Researcher: The target is a PAS domain S-box-containing protein from Rhodothermus: MRPLSALCSEPVSLVVDREGVIRSVSPGHMGWLRAGRHRLLGHPWWELIHPNDRQQVVQRVRSMQRGQEKPEGWRVRVRSGSGTWRWIQMTAKRQPGGFIRLSLNQMNVAG

The starting antibody Fv is: VH: EVQLVQSGAEVKKPGSSVKVSCKASGYSLQFSIMHWVRQAPGQGLEWIGYIIAILDYTKYAQKFQGRVTLTSDKSTSTAYMELSSLRSEDTAVYYCARAGGYPSGLAVWGQGTTVTVSS VL: DIQMTQSPSSLSASVGDRVTITCRASEHIGSFLSWYQQKPGKVPKLLIYNADYLVEGVPSRFSGSGSGTDFTLTISSLQPEDVATYYCQHSYSTPATFGQGTRLEIK

Co-folded model of the target and the binder:
Amino acid sequence: MRPLSALCSEPVSLVVDREGVIRSVSPGHMGWLRAGRHRLLGHPWWELIHPNDRQQVVQRVRSMQRGQEKPEGWRVRVRSGSGTWRWIQMTAKRQPGGFIRLSLNQMNVAG
Amino acid sequence: EVQLVQSGAEVKKPGSSVKVSCKASGYSLQFSIMHWVRQAPGQGLEWIGYIIAILDYTKYAQKFQGRVTLTSDKSTSTAYMELSSLRSEDTAVYYCARAGGYPSGLAVWGQGTTVTVSS
Amino acid sequence: DIQMTQSPSSLSASVGDRVTITCRASEHIGSFLSWYQQKPGKVPKLLIYNADYLVEGVPSRFSGSGSGTDFTLTISSLQPEDVATYYCQHSYSTPATFGQGTRLEIK
């Protein structure tokens, strides 16, 4: 019996506070993201994002926090724990207390 | 390599203001959280506040609210702390320190700026 | 504001001793706690973050533990170069207050 594909598409979920600091991370953070809990907790979430994408994605998340934009997905580049940039699909959902849940979905490479 | 280099020592009179600079190199000041911390002679570390440039956001400890202003200038990669209405008890070494990146916590510290407030 | 209380305020120990310093938060802070070492005349140096994660390059004799309100910094075998003042700091909320410090000396 062979295991299922190691190409895990399970989203990595981050809960961030009002200042953008990561307060919790889903169990799947060691999958495609290859980032240990200690490298995520206590850090601003935008540090994961490619510098050229940061301003736009931060402003979109801020607009969503204010109720000014629907929480739709968008493509951004994130840095994995191995140091490589990967295109991912990000979505954001408001949480109680002004927190935000960010979901990072690995994008499949088209065959 | 990330470095924080602060402006030189200052001697000030009570009632005046001081502005300490903190020049960052090796990363973008825009995307980090910059903290300011002070240490009076023989005393412990005291958190003053932080600035999050990408959010255009500052937060100060209550005891400094109204006297401290934190700013940054991305074109020169320099953060500033201005403290007004100085008193003798403001005599301290003032540090900038970077949060963010790996690891969390205040991993990179400036060398400190001694501010002496005396008549 | 969350108060951080360190214990003891000072201590003396011999080279080779196991040293324990505690830090208590007035409110639950999860694991959002860091430990710093400050040698005389030097800037603070981060040793441990997120309560128990050792910064790369810090000697393995240092370790951290705890969550919630009670945290411990341990030096398993004290060395002469460990003479310093040690501070805890929470990052759970603002102000991100420090403990008052623990001065460690060699007998």

Modeller: Every structure and outcome here comes from computational prediction, with nothing measured in an assay.

Researcher: With each chain numbered sequentially, and H: and L: marking the binder's heavy and light chains, what does H:p.Ile54Val do?

Modeller: It is predicted to be neutral, so the starting design remains the parent. In CDR-H2, isoleucine rests against target Trp46, Arg54, Gln55 and Val58. The shorter valine keeps only Trp46 and Val58, suggesting that these hydrophobic contacts matter most.

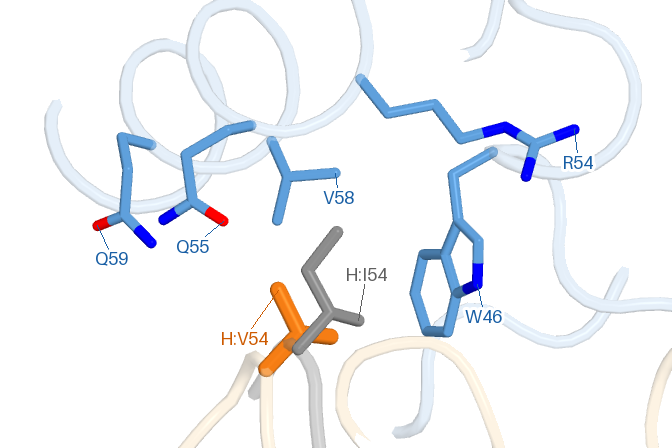
H:p.Ile54Val is shown with the old side chain gray, the new one orange, and target Trp46, Arg54, Gln55 and Val58 blue. Each close-up shows one of several predicted models, with close polar atoms joined by dashes; the text follows the consensus of the predictions, so the two can differ.

Researcher: What about L:p.Tyr49Arg, L:p.Asn50Trp, L:p.Tyr53His and L:p.Ser91Asp together?

Modeller: This step is predicted to be strongly deleterious. In the parent, both tyrosines lie against target His38, and L:Asn50 hydrogen-bonds to the backbone of target His38 and Leu41. The variant has no reliable pose, so disruption of that patch is only a plausible explanation.

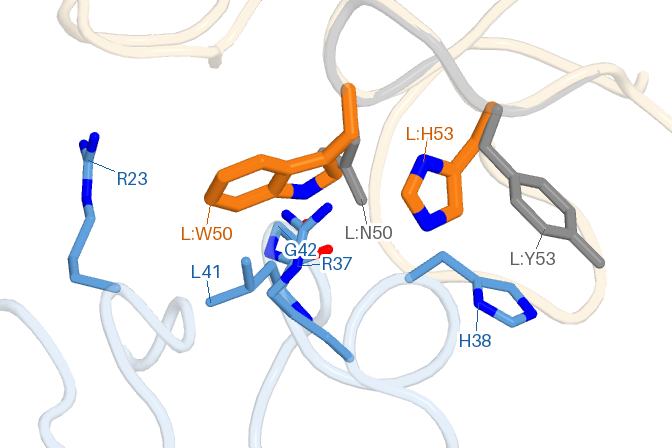
L:p.Asn50Trp and L:p.Tyr53His are overlaid on the parent's pose near target His38 and Leu41.

Researcher: And H:p.Ser104Phe, in CDR-H3?

Modeller: A strongly deleterious effect is predicted. Serine fits against target Gly42 and His43, with a backbone hydrogen bond to the latter. The variant cannot be placed confidently; a phenyl ring probably lacks room so close to the target loop.

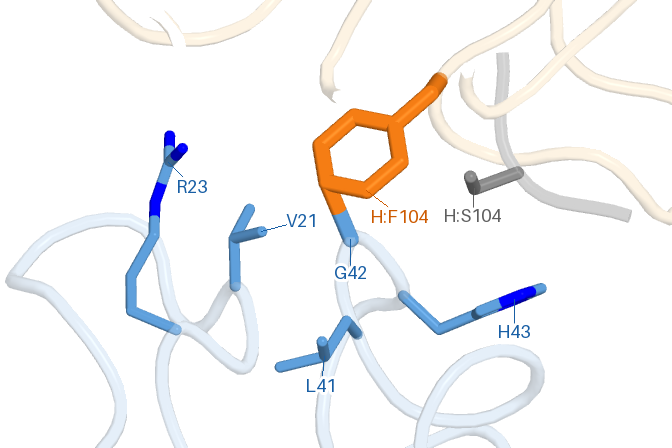
H:p.Ser104Phe appears beside target Gly42 and His43.

Researcher: How does L:p.Tyr53Asn fare?

Modeller: It is predicted to be deleterious. The CDR-L2 tyrosine leans on target His38, which asparagine hardly reaches, so the ring's broad surface seems useful. H:Ile54 also loses its contact with target Arg54.

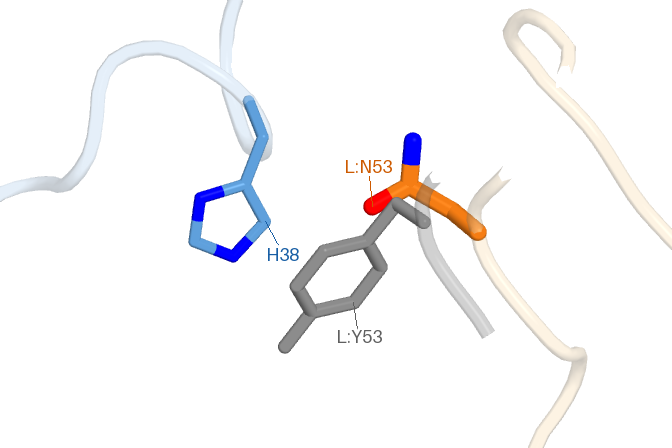
L:p.Tyr53Asn is drawn with target His38.

Researcher: What does H:p.Ile54Leu give?

Modeller: The prediction is deleterious. Like valine, leucine keeps target Trp46 and Val58 while losing Arg54 and Gln55, so contacts do not explain the difference. The site may prefer the beta-branched shape that isoleucine and valine share.

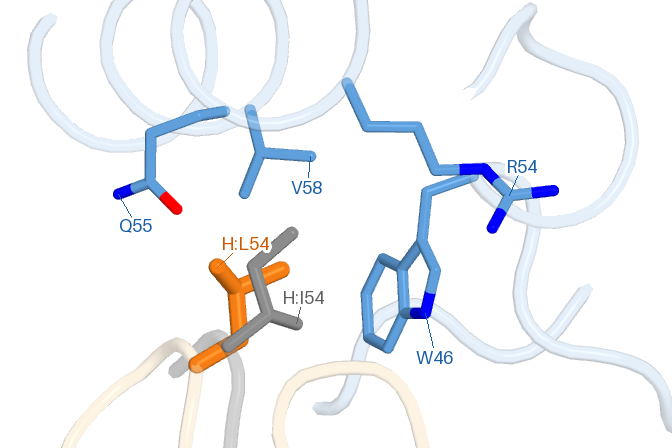
H:p.Ile54Leu is shown among target Trp46, Arg54, Gln55 and Val58.

Researcher: And L:p.Ser31Glu, in CDR-L1?

Modeller: It is predicted to be beneficial and gives the new parent. Serine has no steady partner, whereas the longer, negative glutamate forms a salt bridge with target Arg37. That apparently outweighs losing the hydrogen bond from H:Tyr50 to target Glu19 and the contact of H:Tyr102 with target His43.

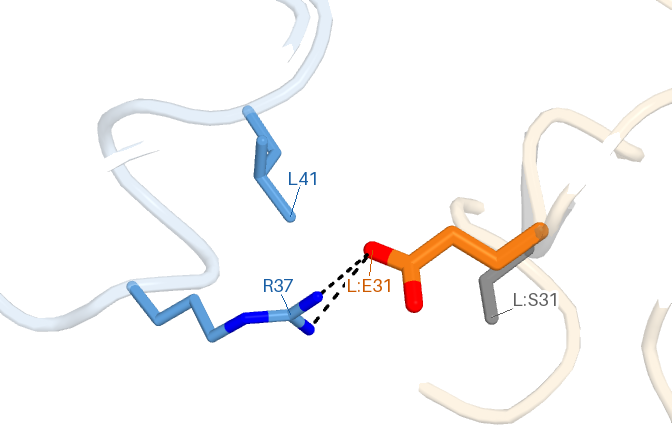
L:p.Ser31Glu appears with target Arg37 and Leu41.

Researcher: What follows from H:p.Gln30Tyr, H:p.Ile54Val, H:p.Tyr57Ile and H:p.Ser104Ala?

Modeller: Together they are predicted to be beneficial, and all carry forward. H:Tyr30 keeps glutamine's hydrogen bond to target Gln55 and adds packing against it. H:Val54 holds target Trp46 and Val58 and gains a backbone hydrogen bond to Arg62. The small H:Ala104 restores a backbone hydrogen bond to target His43 that the parent lacks. H:Ile57 gives up tyrosine's bond to target Glu19, while H:Tyr50 regains its own. No single edit can take the credit.

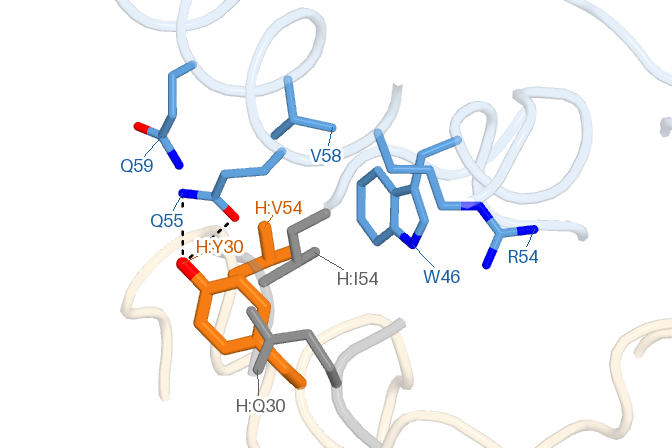
H:p.Ile54Val and H:p.Gln30Tyr are drawn near target Trp46, Gln55 and Val58.

Researcher: How about H:p.Tyr30Arg, H:p.Phe31Ile, H:p.Tyr102Phe and L:p.Asn50Arg?

Modeller: That combination is predicted to be strongly deleterious, and it yields no trustworthy pose. It removes the H:Phe31 ring from target Trp46, Arg54 and Gln55, along with side chains that hydrogen-bond to target Gln55, His38 and Leu41. Adding arginines near an arginine-rich surface may also hurt.

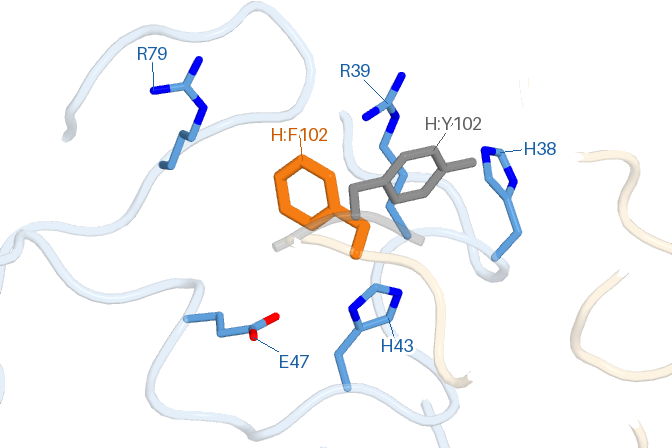
H:p.Tyr102Phe is overlaid on the parent's pose near target His38, Arg39 and His43.

Researcher: And L:p.Asn50Asp alone?

Modeller: It is predicted to be strongly deleterious. Asparagine hydrogen-bonds to the backbone of target Leu41, while aspartate only grazes His38 and Leu41. Aspartate is similar in size but charged and unable to donate that bond, so the amide probably matters.

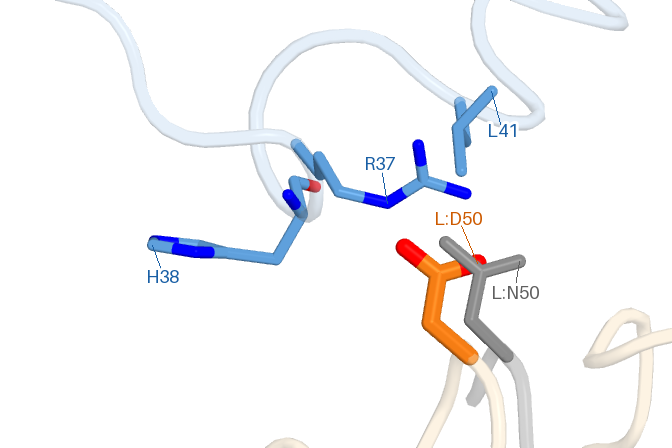
L:p.Asn50Asp is shown beside target Arg37, His38 and Leu41.

Researcher: What happens with H:p.Tyr30Leu, H:p.Tyr102Phe, L:p.Phe32Arg and L:p.Tyr92Pro?

Modeller: The step is predicted to be deleterious. The heavy-chain edits lose hydrogen bonds to target Gln55 and His38, and L:Arg32 brings positive charge next to target Arg23. L:Pro92 meets target Val21 and Gly42, but light-chain positions 91 and 92 lose their backbone bonds to Arg23. A new bond there from L:Ser93 seems insufficient compensation.

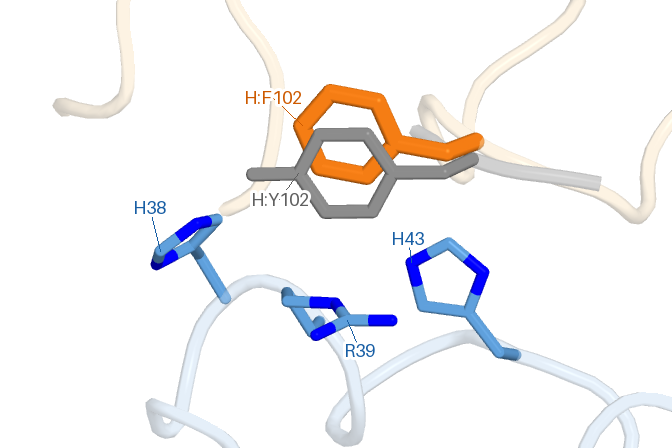
H:p.Tyr102Phe appears with target His38, Arg39 and His43.

Researcher: What about H:p.Gly100Ser, H:p.Tyr102Gly, H:p.Pro103Ala and H:p.Ala104Ser, all in CDR-H3?

Modeller: They are predicted to be neutral overall, and the parent stays. Glycine gives up tyrosine's packing against target His38, Arg39 and His43, and the loop loses backbone bonds to His43. New contacts from H:Ile57 to target Glu19 and L:Phe32 to target Leu41 may compensate, or the tyrosine may contribute less than its contacts suggest.

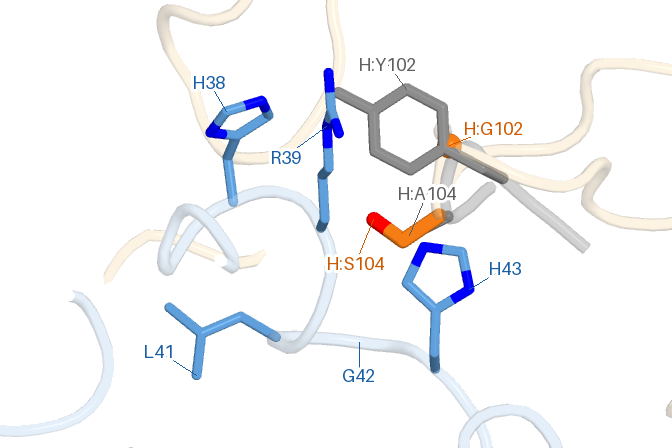
H:p.Ala104Ser and H:p.Tyr102Gly are drawn near target His38, Gly42 and His43.

Researcher: And L:p.Ala96His, in CDR-L3?

Modeller: The predicted effect is neutral, so it is not kept. Neither residue engages the target steadily. H:Tyr102 loses contact with target His43 and L:Ser91 its backbone bond to target Arg23, at little apparent cost.

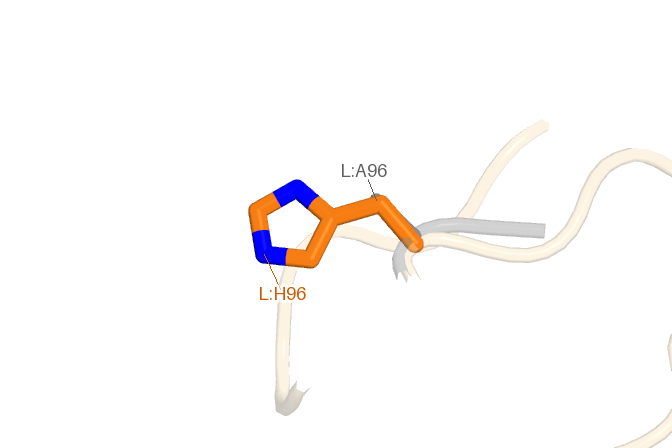
L:p.Ala96His is shown with no target residue near enough to draw.

Researcher: What do H:p.Phe31Ala, H:p.Leu55Pro, H:p.Tyr102Gly and H:p.Ala104Thr do?

Modeller: They are predicted to be strongly deleterious, leaving the pose uncertain. In the parent, H:Phe31 and H:Leu55 both cover target Trp46, and the leucine also meets Glu19 and Arg62. Stripping that cover is a likely cause, though proline could distort CDR-H2 and threonine could crowd target Gly42.

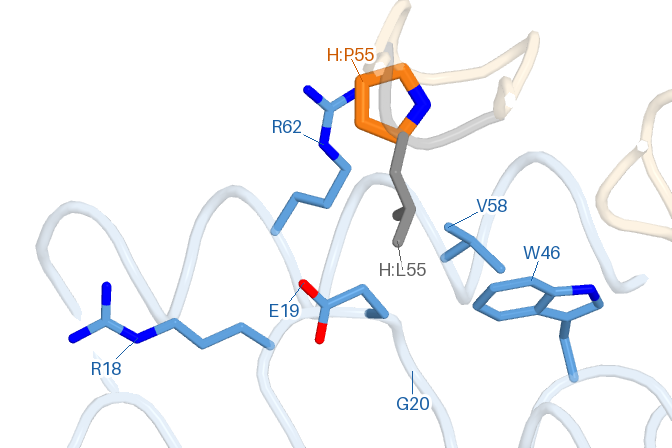
H:p.Leu55Pro is overlaid on the parent's pose near target Glu19, Trp46 and Arg62.

Researcher: How do H:p.Tyr30Leu, H:p.Lys59His, H:p.Tyr102Lys and L:p.Tyr49Lys fare?

Modeller: This set is predicted to be deleterious. H:Leu30 again loses the hydrogen bond to target Gln55, and H:Lys102 trades aromatic packing for a positive charge near target Arg39. Either could be responsible. L:Lys49 preserves the contacts with target His38 and adds a bond to His43, while H:His59 has no steady partner.

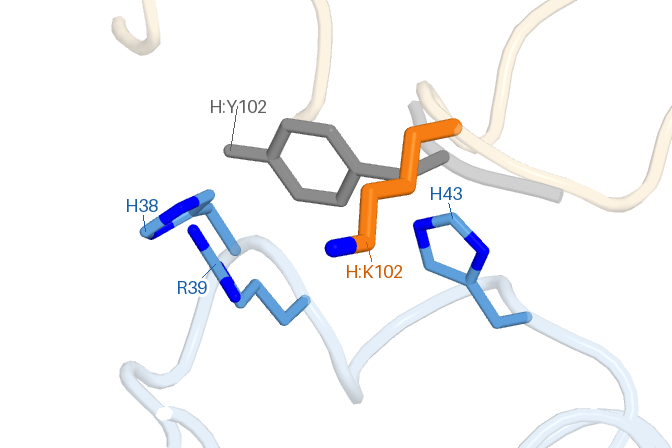
H:p.Tyr102Lys appears beside target His38, Arg39 and His43.

Researcher: And H:p.Leu29Val, H:p.Ala99Leu, H:p.Gly100Ser and H:p.Tyr102Gly?

Modeller: The step is predicted to be beneficial and becomes the parent. H:Ser100 settles against target Glu47, which glycine only skims, and H:Gly102 replaces tyrosine's contacts with a backbone hydrogen bond to target His43. H:Leu99 just reaches target Val21 and Gly42, while H:Val29 makes no steady contact. The edits at 100 and 102 also occur in a neutral step, so their value may depend on how neighbouring residues shape the loop.

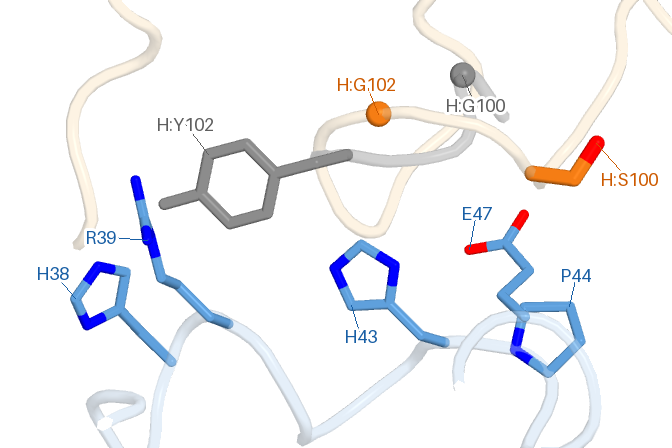
H:p.Tyr102Gly and H:p.Gly100Ser are drawn near target His38, His43 and Glu47.

Researcher: Which design is best overall?

Modeller: This last parent, predicted to be far better than the start. It carries L:p.Ser31Glu and both beneficial heavy-chain sets: VH: EVQLVQSGAEVKKPGSSVKVSCKASGYSVYFSIMHWVRQAPGQGLEWIGYIIAVLDITKYAQKFQGRVTLTSDKSTSTAYMELSSLRSEDTAVYYCARLSGGPAGLAVWGQGTTVTVSS VL: DIQMTQSPSSLSASVGDRVTITCRASEHIGEFLSWYQQKPGKVPKLLIYNADYLVEGVPSRFSGSGSGTDFTLTISSLQPEDVATYYCQHSYSTPATFGQGTRLEIK

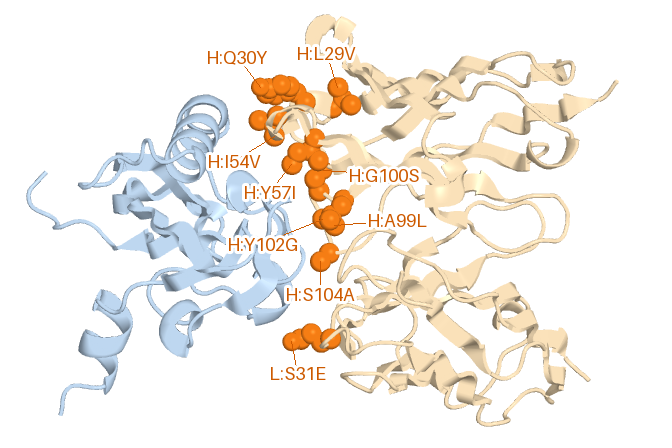
The final complex shows the target in pale blue, the binder in pale orange, and side chains changed from the start as orange spheres.

Researcher: What does this target want from a binder?

Modeller: The predictions favor hydrophobic cover around target Trp46 from H:Phe31, H:Ile52 and H:Leu55, with valine or isoleucine at heavy-chain position 54. On the light chain, single edits support acidic L:Glu31 facing target Arg37, the L:Asn50 amide at the target Leu41 backbone, and aromatic L:Tyr53 against target His38. Heavy-chain position 104 suits a small alanine or serine beside target Gly42. H:Tyr30, H:Ser100 and H:Gly102 are favored too, though only on evidence from combined edits.

The predictions argue against bulk at heavy-chain position 104, leucine at heavy-chain position 54 and aspartate at light-chain position 50. Less certainly, they discourage uncovering target Trp46 or placing positive charges beside target Arg23 and Arg39.